# Reshaping a minibinder against a GNAT family N-acetyltransferase

A tryptophan in a surface loop was the most distinctive residue of this site on a GNAT family N-acetyltransferase from Alphaproteobacteria. The site also included charged strand residues and a largely nonpolar helical patch.

Target sequence: MSSRFGLEIRAADNVDAPGVAELMAASGLPANPVAIAARLERLRAERATVLLAVEWGPPSGLIIFHPRQTLLADLPIAFVSTLLVGPDARRKGIGRTLLKSASQAARSAGCGELHLSAPPEADSLRAFCQATGFAEQDSGFVRALRKQRTA

Starting binder, 92 residues with two helices facing the target: MSLKEYLEEFLEEFIEYQKKETKYFIRFLIEMVEEFIKKIDDDGDDDDGIEKLIKFIIMMIKLIIKFIIMNIKYFIRGLKKAIEEYEEQEKQ

The predicted pose of the binder on its target:
Amino acid sequence: MSSRFGLEIRAADNVDAPGVAELMAASGLPANPVAIAARLERLRAERATVLLAVEWGPPSGLIIFHPRQTLLADLPIAFVSTLLVGPDARRKGIGRTLLKSASQAARSAGCGELHLSAPPEADSLRAFCQATGFAEQDSGFVRALRKQRTA
Amino acid sequence: MSLKEYLEEFLEEFIEYQKKETKYFIRFLIEMVEEFIKKIDDDGDDDDGIEKLIKFIIMMIKLIIKFIIMNIKYFIRGLKKAIEEYEEQEKQ
């Protein structure tokens, strides 16, 4: 994809829901735009930061982080819940640019560290984190709170 | 390449993206209306039904305006870039 229009990193808005859904679908994560708009609204209400990488039209990538203050630390952490880069944009450094912007935004929000959780099978995401200055920490644990999932 | 050729290339790219993005945006608006109608049916005899309708209409108008502004923004950026590419060629 040509970079004729330049790369912009900006906050997401509800108008971006169709483009976000398109990015998710291209990454194998099909999503309903109305559901995405609702999720973006809830993320905004939770004071999460949603940053989009936009060259033209739909975003080429997105990153979402949440400030989390705990009792055990003076500064909040910025928990990255989502880092998604479209298949056509992976060779253009979009992920690194999103990470730099999220780091700057998290620092401005008072966060002391940036945390990201990678699923076990996400070898490329793990390699990206190692290349961009993350120190790999302990594995996490997941406990289901809901019995029913549609199959 | 001539300035005309740069502008024609940009316009072809913009029109192709515009068609696709407008299709998705219209579908999104239709689905938003369907969800709103479903919520009204579920809520029953809510006293603030008119207020909810007004808020929904305002939200829909805001979405349409933002979409138009976004497309104008990308049109202007693309046009500016095409002109810059032409000017860069002439300097060389």

All structures and binding effects described here were computed, and only experiments could confirm them. Each step made substitutions in the best binder so far, called the reference.

## Step 1: F to L at position 14, F to V at 28, L to S at 63

Binder F14 lay against target W56, F28 against the helical patch (A17, P18, P33, V34, A37), and L63 against N14 and V15. With all three shortened, the modelled interface deteriorated sharply. No reliable binding arrangement emerged, plausibly because too much nonpolar surface was lost.

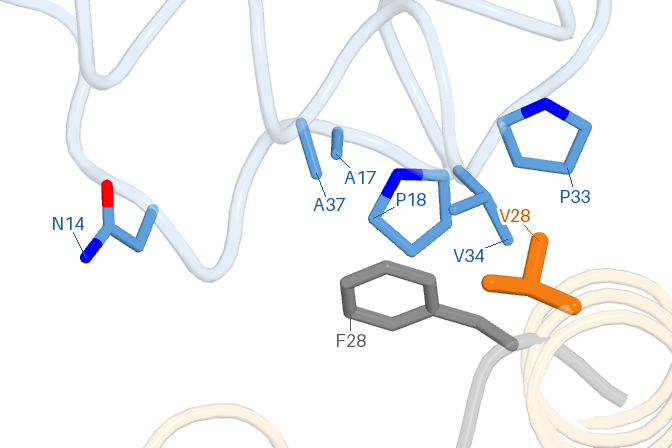
F (gray) to V (orange) at position 28, with target residues including P18, P33 and V34 in blue. These views use one predicted model apiece and draw its polar contacts as dashes; the text follows the consensus of the predictions, so the two can differ.

## Step 2: E to R at position 9, F to W at 28

Binder E9 formed a salt bridge with target R4, while F28 covered the helical patch. These substitutions caused a severe deterioration, leaving the binder's modelled placement uncertain. Charge repulsion, an oversized ring or both could have been responsible.

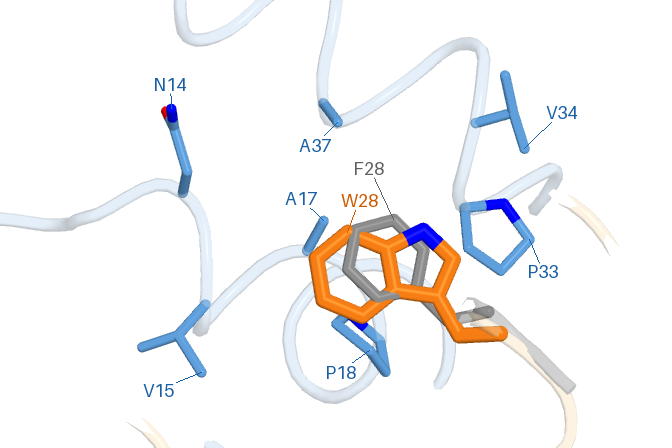
F to W at position 28, near target P18, P33 and V34.

## Step 3: F to V at position 28

Here only the binder's ring on the helical patch was replaced. The modelled interface again deteriorated greatly, and the binder could not be reliably placed. This substitution alone was enough, probably because short, branched valine could not span the patch.

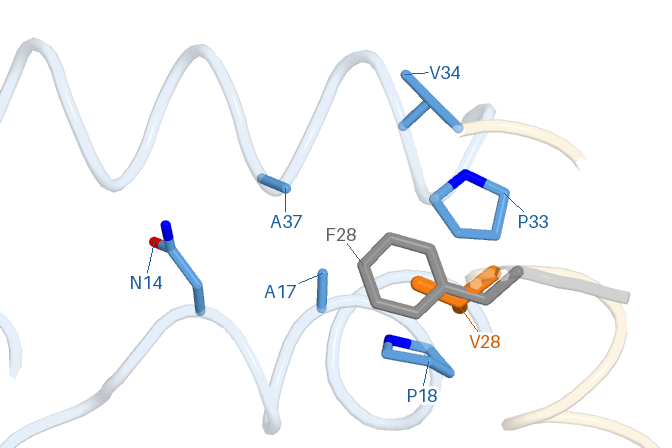
F to V at position 28, overlaid on the earlier design's pose, near target A17, P18 and V34.

## Step 4: K to R at position 73

Binder K73, on the second helix, paired with target E8 but sat near the positive R10. The modelled interface was about as good with arginine. R73 made no lasting contact, so losing an attraction may have offset losing a repulsion.

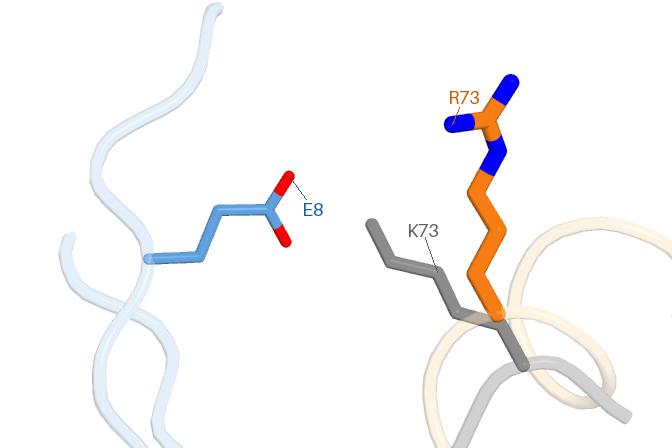
K to R at position 73, near target E8.

## Step 5: F to V at position 14, Y to M at 17, L to N at 63

Binder F14 and Y17 both touched target W56, and L63 met N14 and V15. Overall, the modelled interface held level. Binder V14 and M17 still reached target W56, suggesting that aromatic partners were not essential there, while N63 only grazed V15.

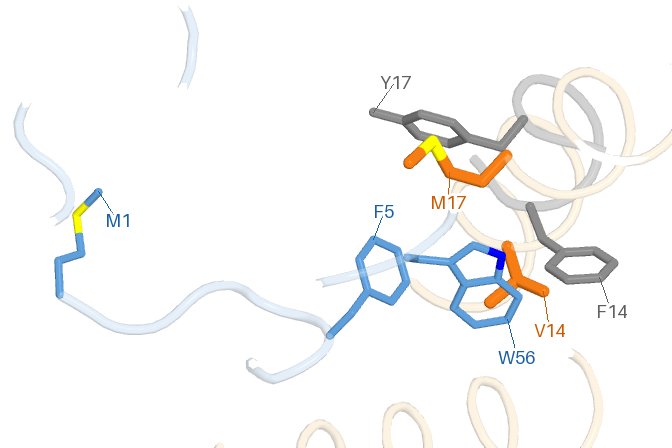
Y to M at position 17 and F to V at 14, near target F5 and W56.

## Step 6: F to Y at position 10

Binder F10 rested on target F5. Adding a hydroxyl made little difference to the modelled interface. Tyrosine kept the contact, presumably through the same ring, and the starting design remained the reference.

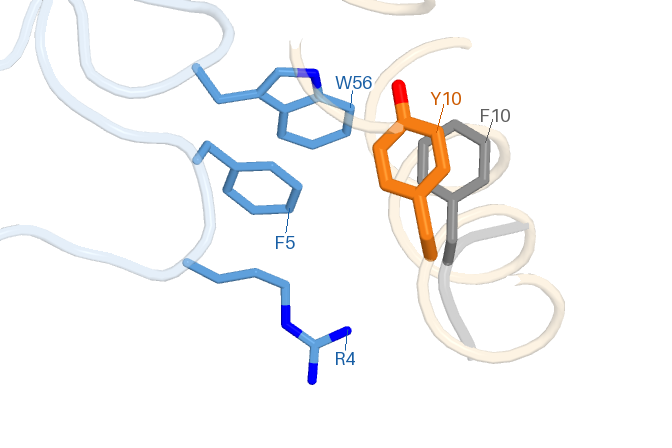
F to Y at position 10, near target R4, F5 and W56.

## Step 7: K to A at position 81

Binder K81, late in the second helix, lay against target R4. The modelled interface improved, and this variant became the reference. A81 touched both target R4 and F5, and a backbone hydrogen bond linked binder Y74 to target W56. Removing a long, positive side chain beside an arginine probably allowed a closer fit.

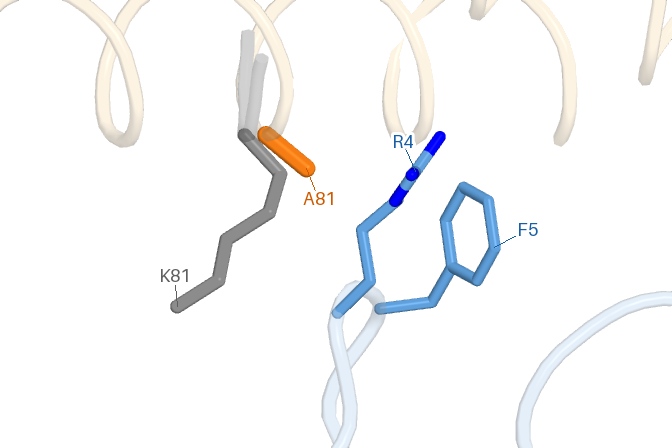
K to A at position 81, near target R4 and F5.

## Step 8: Y to A at position 17, E to H at 21, E to L at 31

Along the first helix, binder Y17 touched target W56 and G57, E21 met P58 near the negative E22, and E31 skimmed P33 and V34. Together the substitutions improved the modelled interface, and all were kept. Binder A17 touched target W56, H21 lay on G57 and P58, and L31 settled against P33. Less crowding, less repulsion and better nonpolar packing may each have contributed.

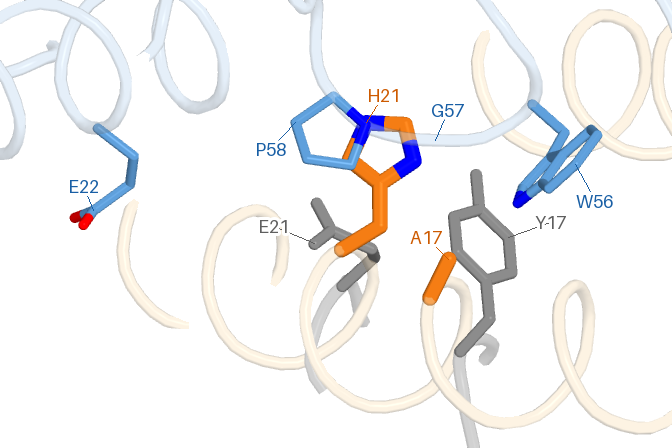
E to H at position 21 and Y to A at 17, near target E22, W56, G57 and P58.

## Step 9: K to G at position 66, Y to N at 74

Binder K66 paired with target D13 and touched V15; binder Y74 hydrogen-bonded to target E8 and R10 and lay against V54 and W56. The modelled interface improved, so both substitutions entered the reference. G66 only brushed target V15, and N74 retained just W56. Binder M32 and R77 gained packing against target V34 and E8, respectively, but given the lost polar interactions, the contacts did not readily explain the gain.

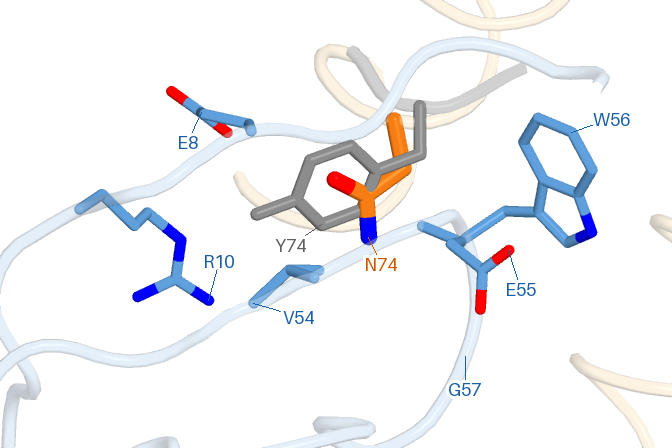
Y to N at position 74, near target E8, R10, V54 and W56.

## Step 10: Q to D at position 89

Binder Q89, near the chain's end, had no stable target partner. The modelled interface neither improved nor deteriorated appreciably, and the reference stood. D89 also lacked a partner, and the loss of some first-helix contacts with target R4 and F5 had no evident cost.

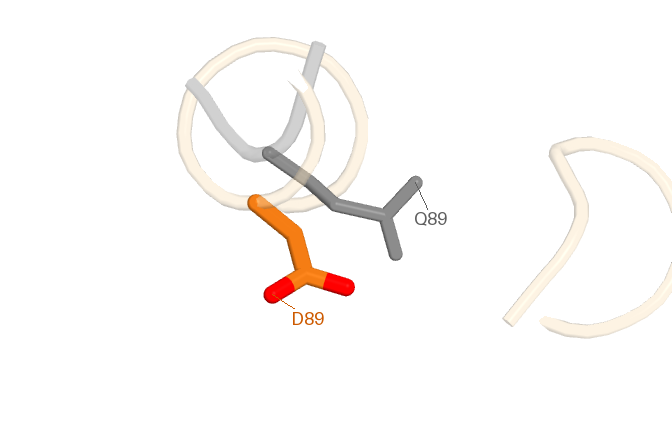
Q to D at position 89, with no target residue close enough to draw.

## Step 11: E to S at position 13, F to I at 14

Binder E13 leaned on target F5, and F14 on W56. A large deterioration of the modelled interface followed. S13 touched target M1 instead, I14 stayed on W56, and packing elsewhere against target V15 and R4 diminished. The binder may have shifted, although neither substitution could be blamed individually.

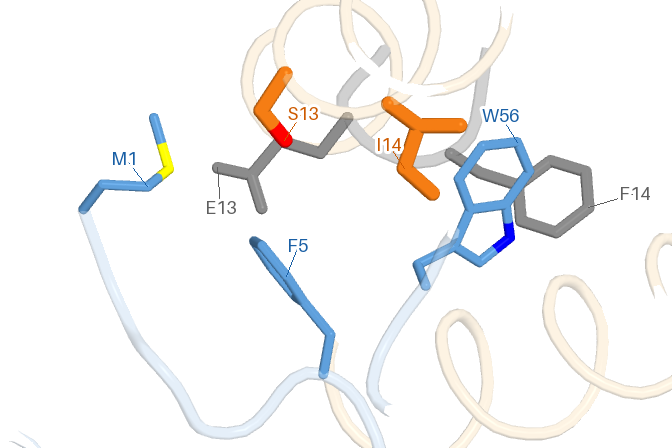
E to S at position 13 and F to I at 14, near target M1, F5 and W56.

## Step 12: A to Y at position 17

Binder A17 now only grazed target W56, G57 and P58. When the original tyrosine returned, the modelled interface deteriorated markedly. Y17 rested on target W56, but binder F67 lost target V15. In this background, the larger side chain may have disturbed the seating of the helices.

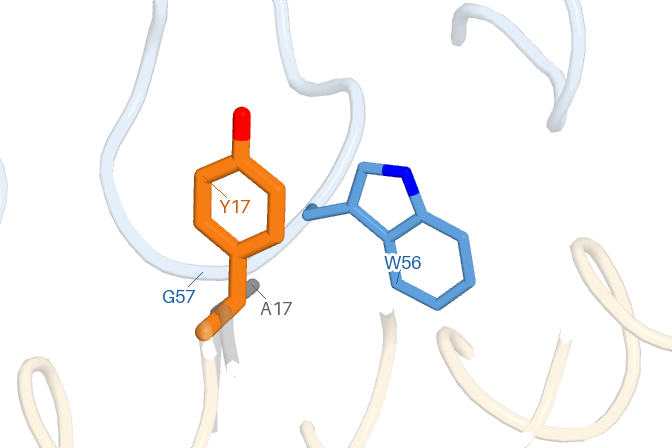
A to Y at position 17, near target W56 and G57.

## Step 13: Y to R at position 24, L to N at 63, R to H at 77

Binder Y24 covered target P18, E22 and P58, and L63 met N14 and V15. Binder R77 paired with target E8 and hydrogen-bonded to the backbone of G6, V54 and E55. The modelled interface deteriorated steeply. R24 gained a salt bridge to target E22, but N63 and H77 hardly reached the target. Histidine was probably too short to sustain arginine's network, though its effect was not isolated.

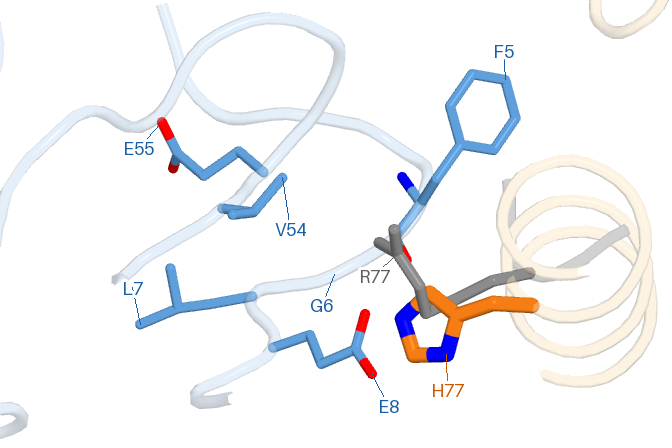
R to H at position 77, near target G6, E8, V54 and E55.

## Step 14: F to I at position 67, R to P at 77

Binder F67 touched target V15, while R77 bridged two stretches of target backbone. The deterioration was severe, with no dependable modelled complex. Proline cannot supply arginine's hydrogen bonds and may have distorted the helix; losing the ring at position 67 could also have mattered.

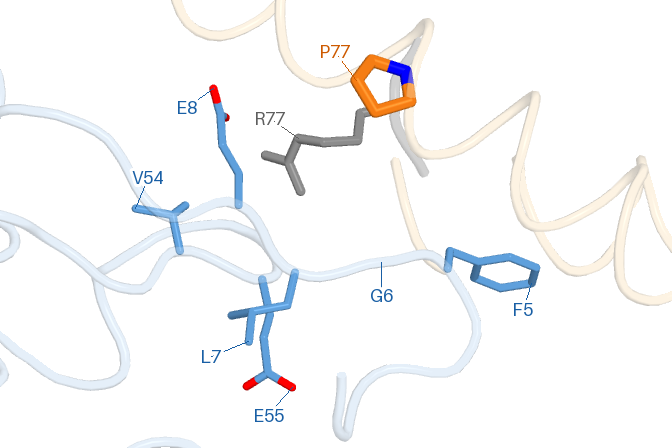
R to P at position 77, near target G6, E8, V54 and E55.

## Step 15: N to R at position 74, R to E at 77

Binder N74 lay against target W56, one turn from R77 and its salt bridge to target E8. The modelled interface deteriorated. R74 hydrogen-bonded to the backbone of target F5, G6 and E55, whereas E77 merely brushed F5. The relocated arginine may have partly compensated for placing a negative charge near target E8.

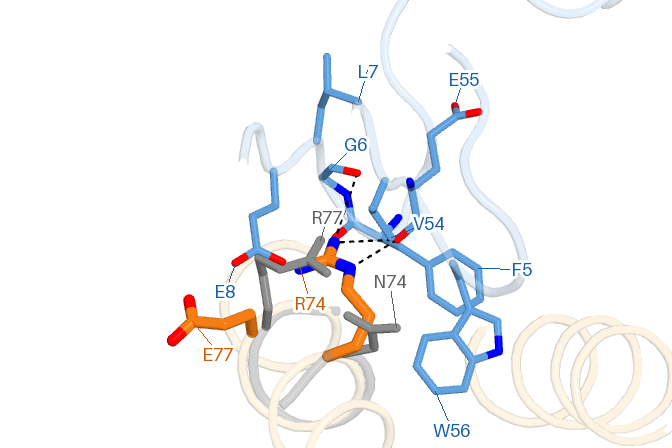
N to R at position 74 and R to E at 77, near target F5, G6, E8 and E55.

## Step 16: F to R at position 28, R to L at 77, A to G at 81

Binder F28 covered the helical patch, R77 held the target backbone, and A81 touched target F5. The modelled interface deteriorated drastically, leaving no trustworthy placement. Charge on a nonpolar patch, missing hydrogen bonds and a more flexible helix were all plausible causes.

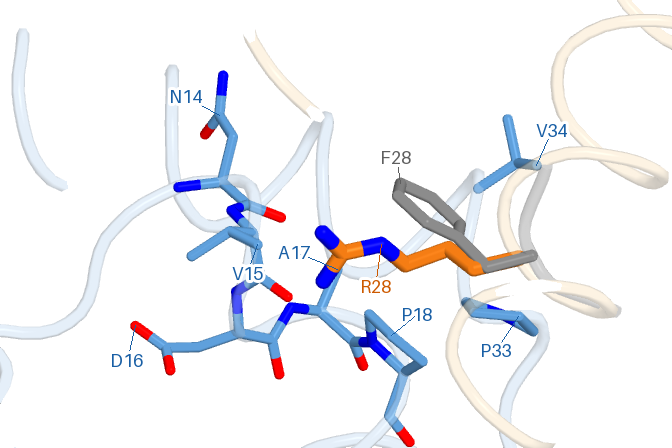
F to R at position 28, overlaid on the earlier design's pose, near target A17, P18, P33 and V34.

## Step 17: Y to L at position 24, D to E at 41, N to D at 74

Binder Y24 touched target P18, E22 and P58, D41 had no regular partner, and N74 met W56. The modelled interface came out about even, so the reference was retained. L24 kept target E22 and P58, and D74 kept W56 despite the like charge of nearby E8. The surviving packing apparently sufficed.

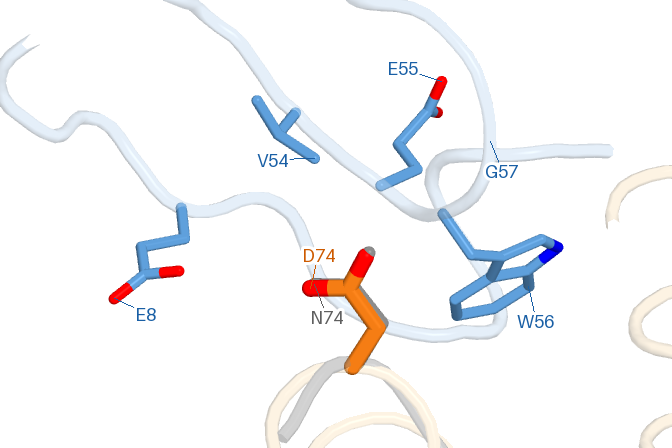
N to D at position 74, near target E8 and W56.

## The final design and what this target wanted

The best design came from step 9, and its confidently modelled interface was greatly improved over the start. It carried Y to A at position 17, E to H at 21, E to L at 31, K to G at 66, Y to N at 74 and K to A at 81.

Final sequence: MSLKEYLEEFLEEFIEAQKKHTKYFIRFLILMVEEFIKKIDDDGDDDDGIEKLIKFIIMMIKLIIGFIIMNIKNFIRGLKAAIEEYEEQEKQ

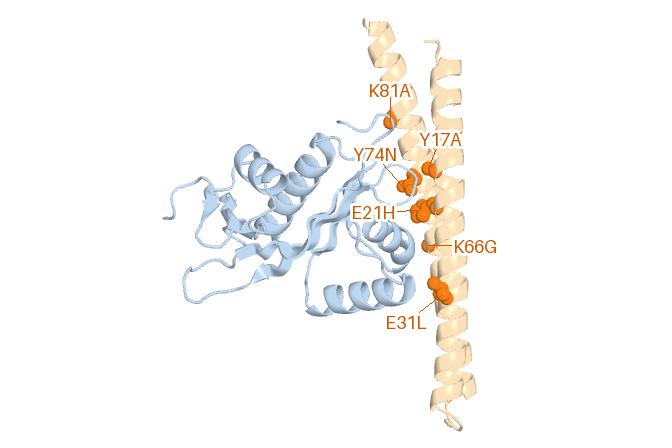
The final complex, with the target pale blue, the binder pale orange and the substituted side chains as orange spheres.

The predictions favored two binder anchors: phenylalanine at position 28 on the nonpolar helical patch, and arginine at 77 engaging target E8 and the nearby backbone. Every variant lacking either fared worse, although R77 was never substituted alone.

Around these anchors, they favored alanine at binder positions 17 and 81, beside target W56 and F5. Histidine at 21, leucine at 31, glycine at 66 and asparagine at 74 were supported only in combination. Binder F10, F14, Y24, L63 and F67 supplied further packing, with some tolerance for substitution. The predictions argued against replacing either anchor, restoring tyrosine at 17, shortening positions 13 and 14 together, or placing lysine at 81 beside target R4.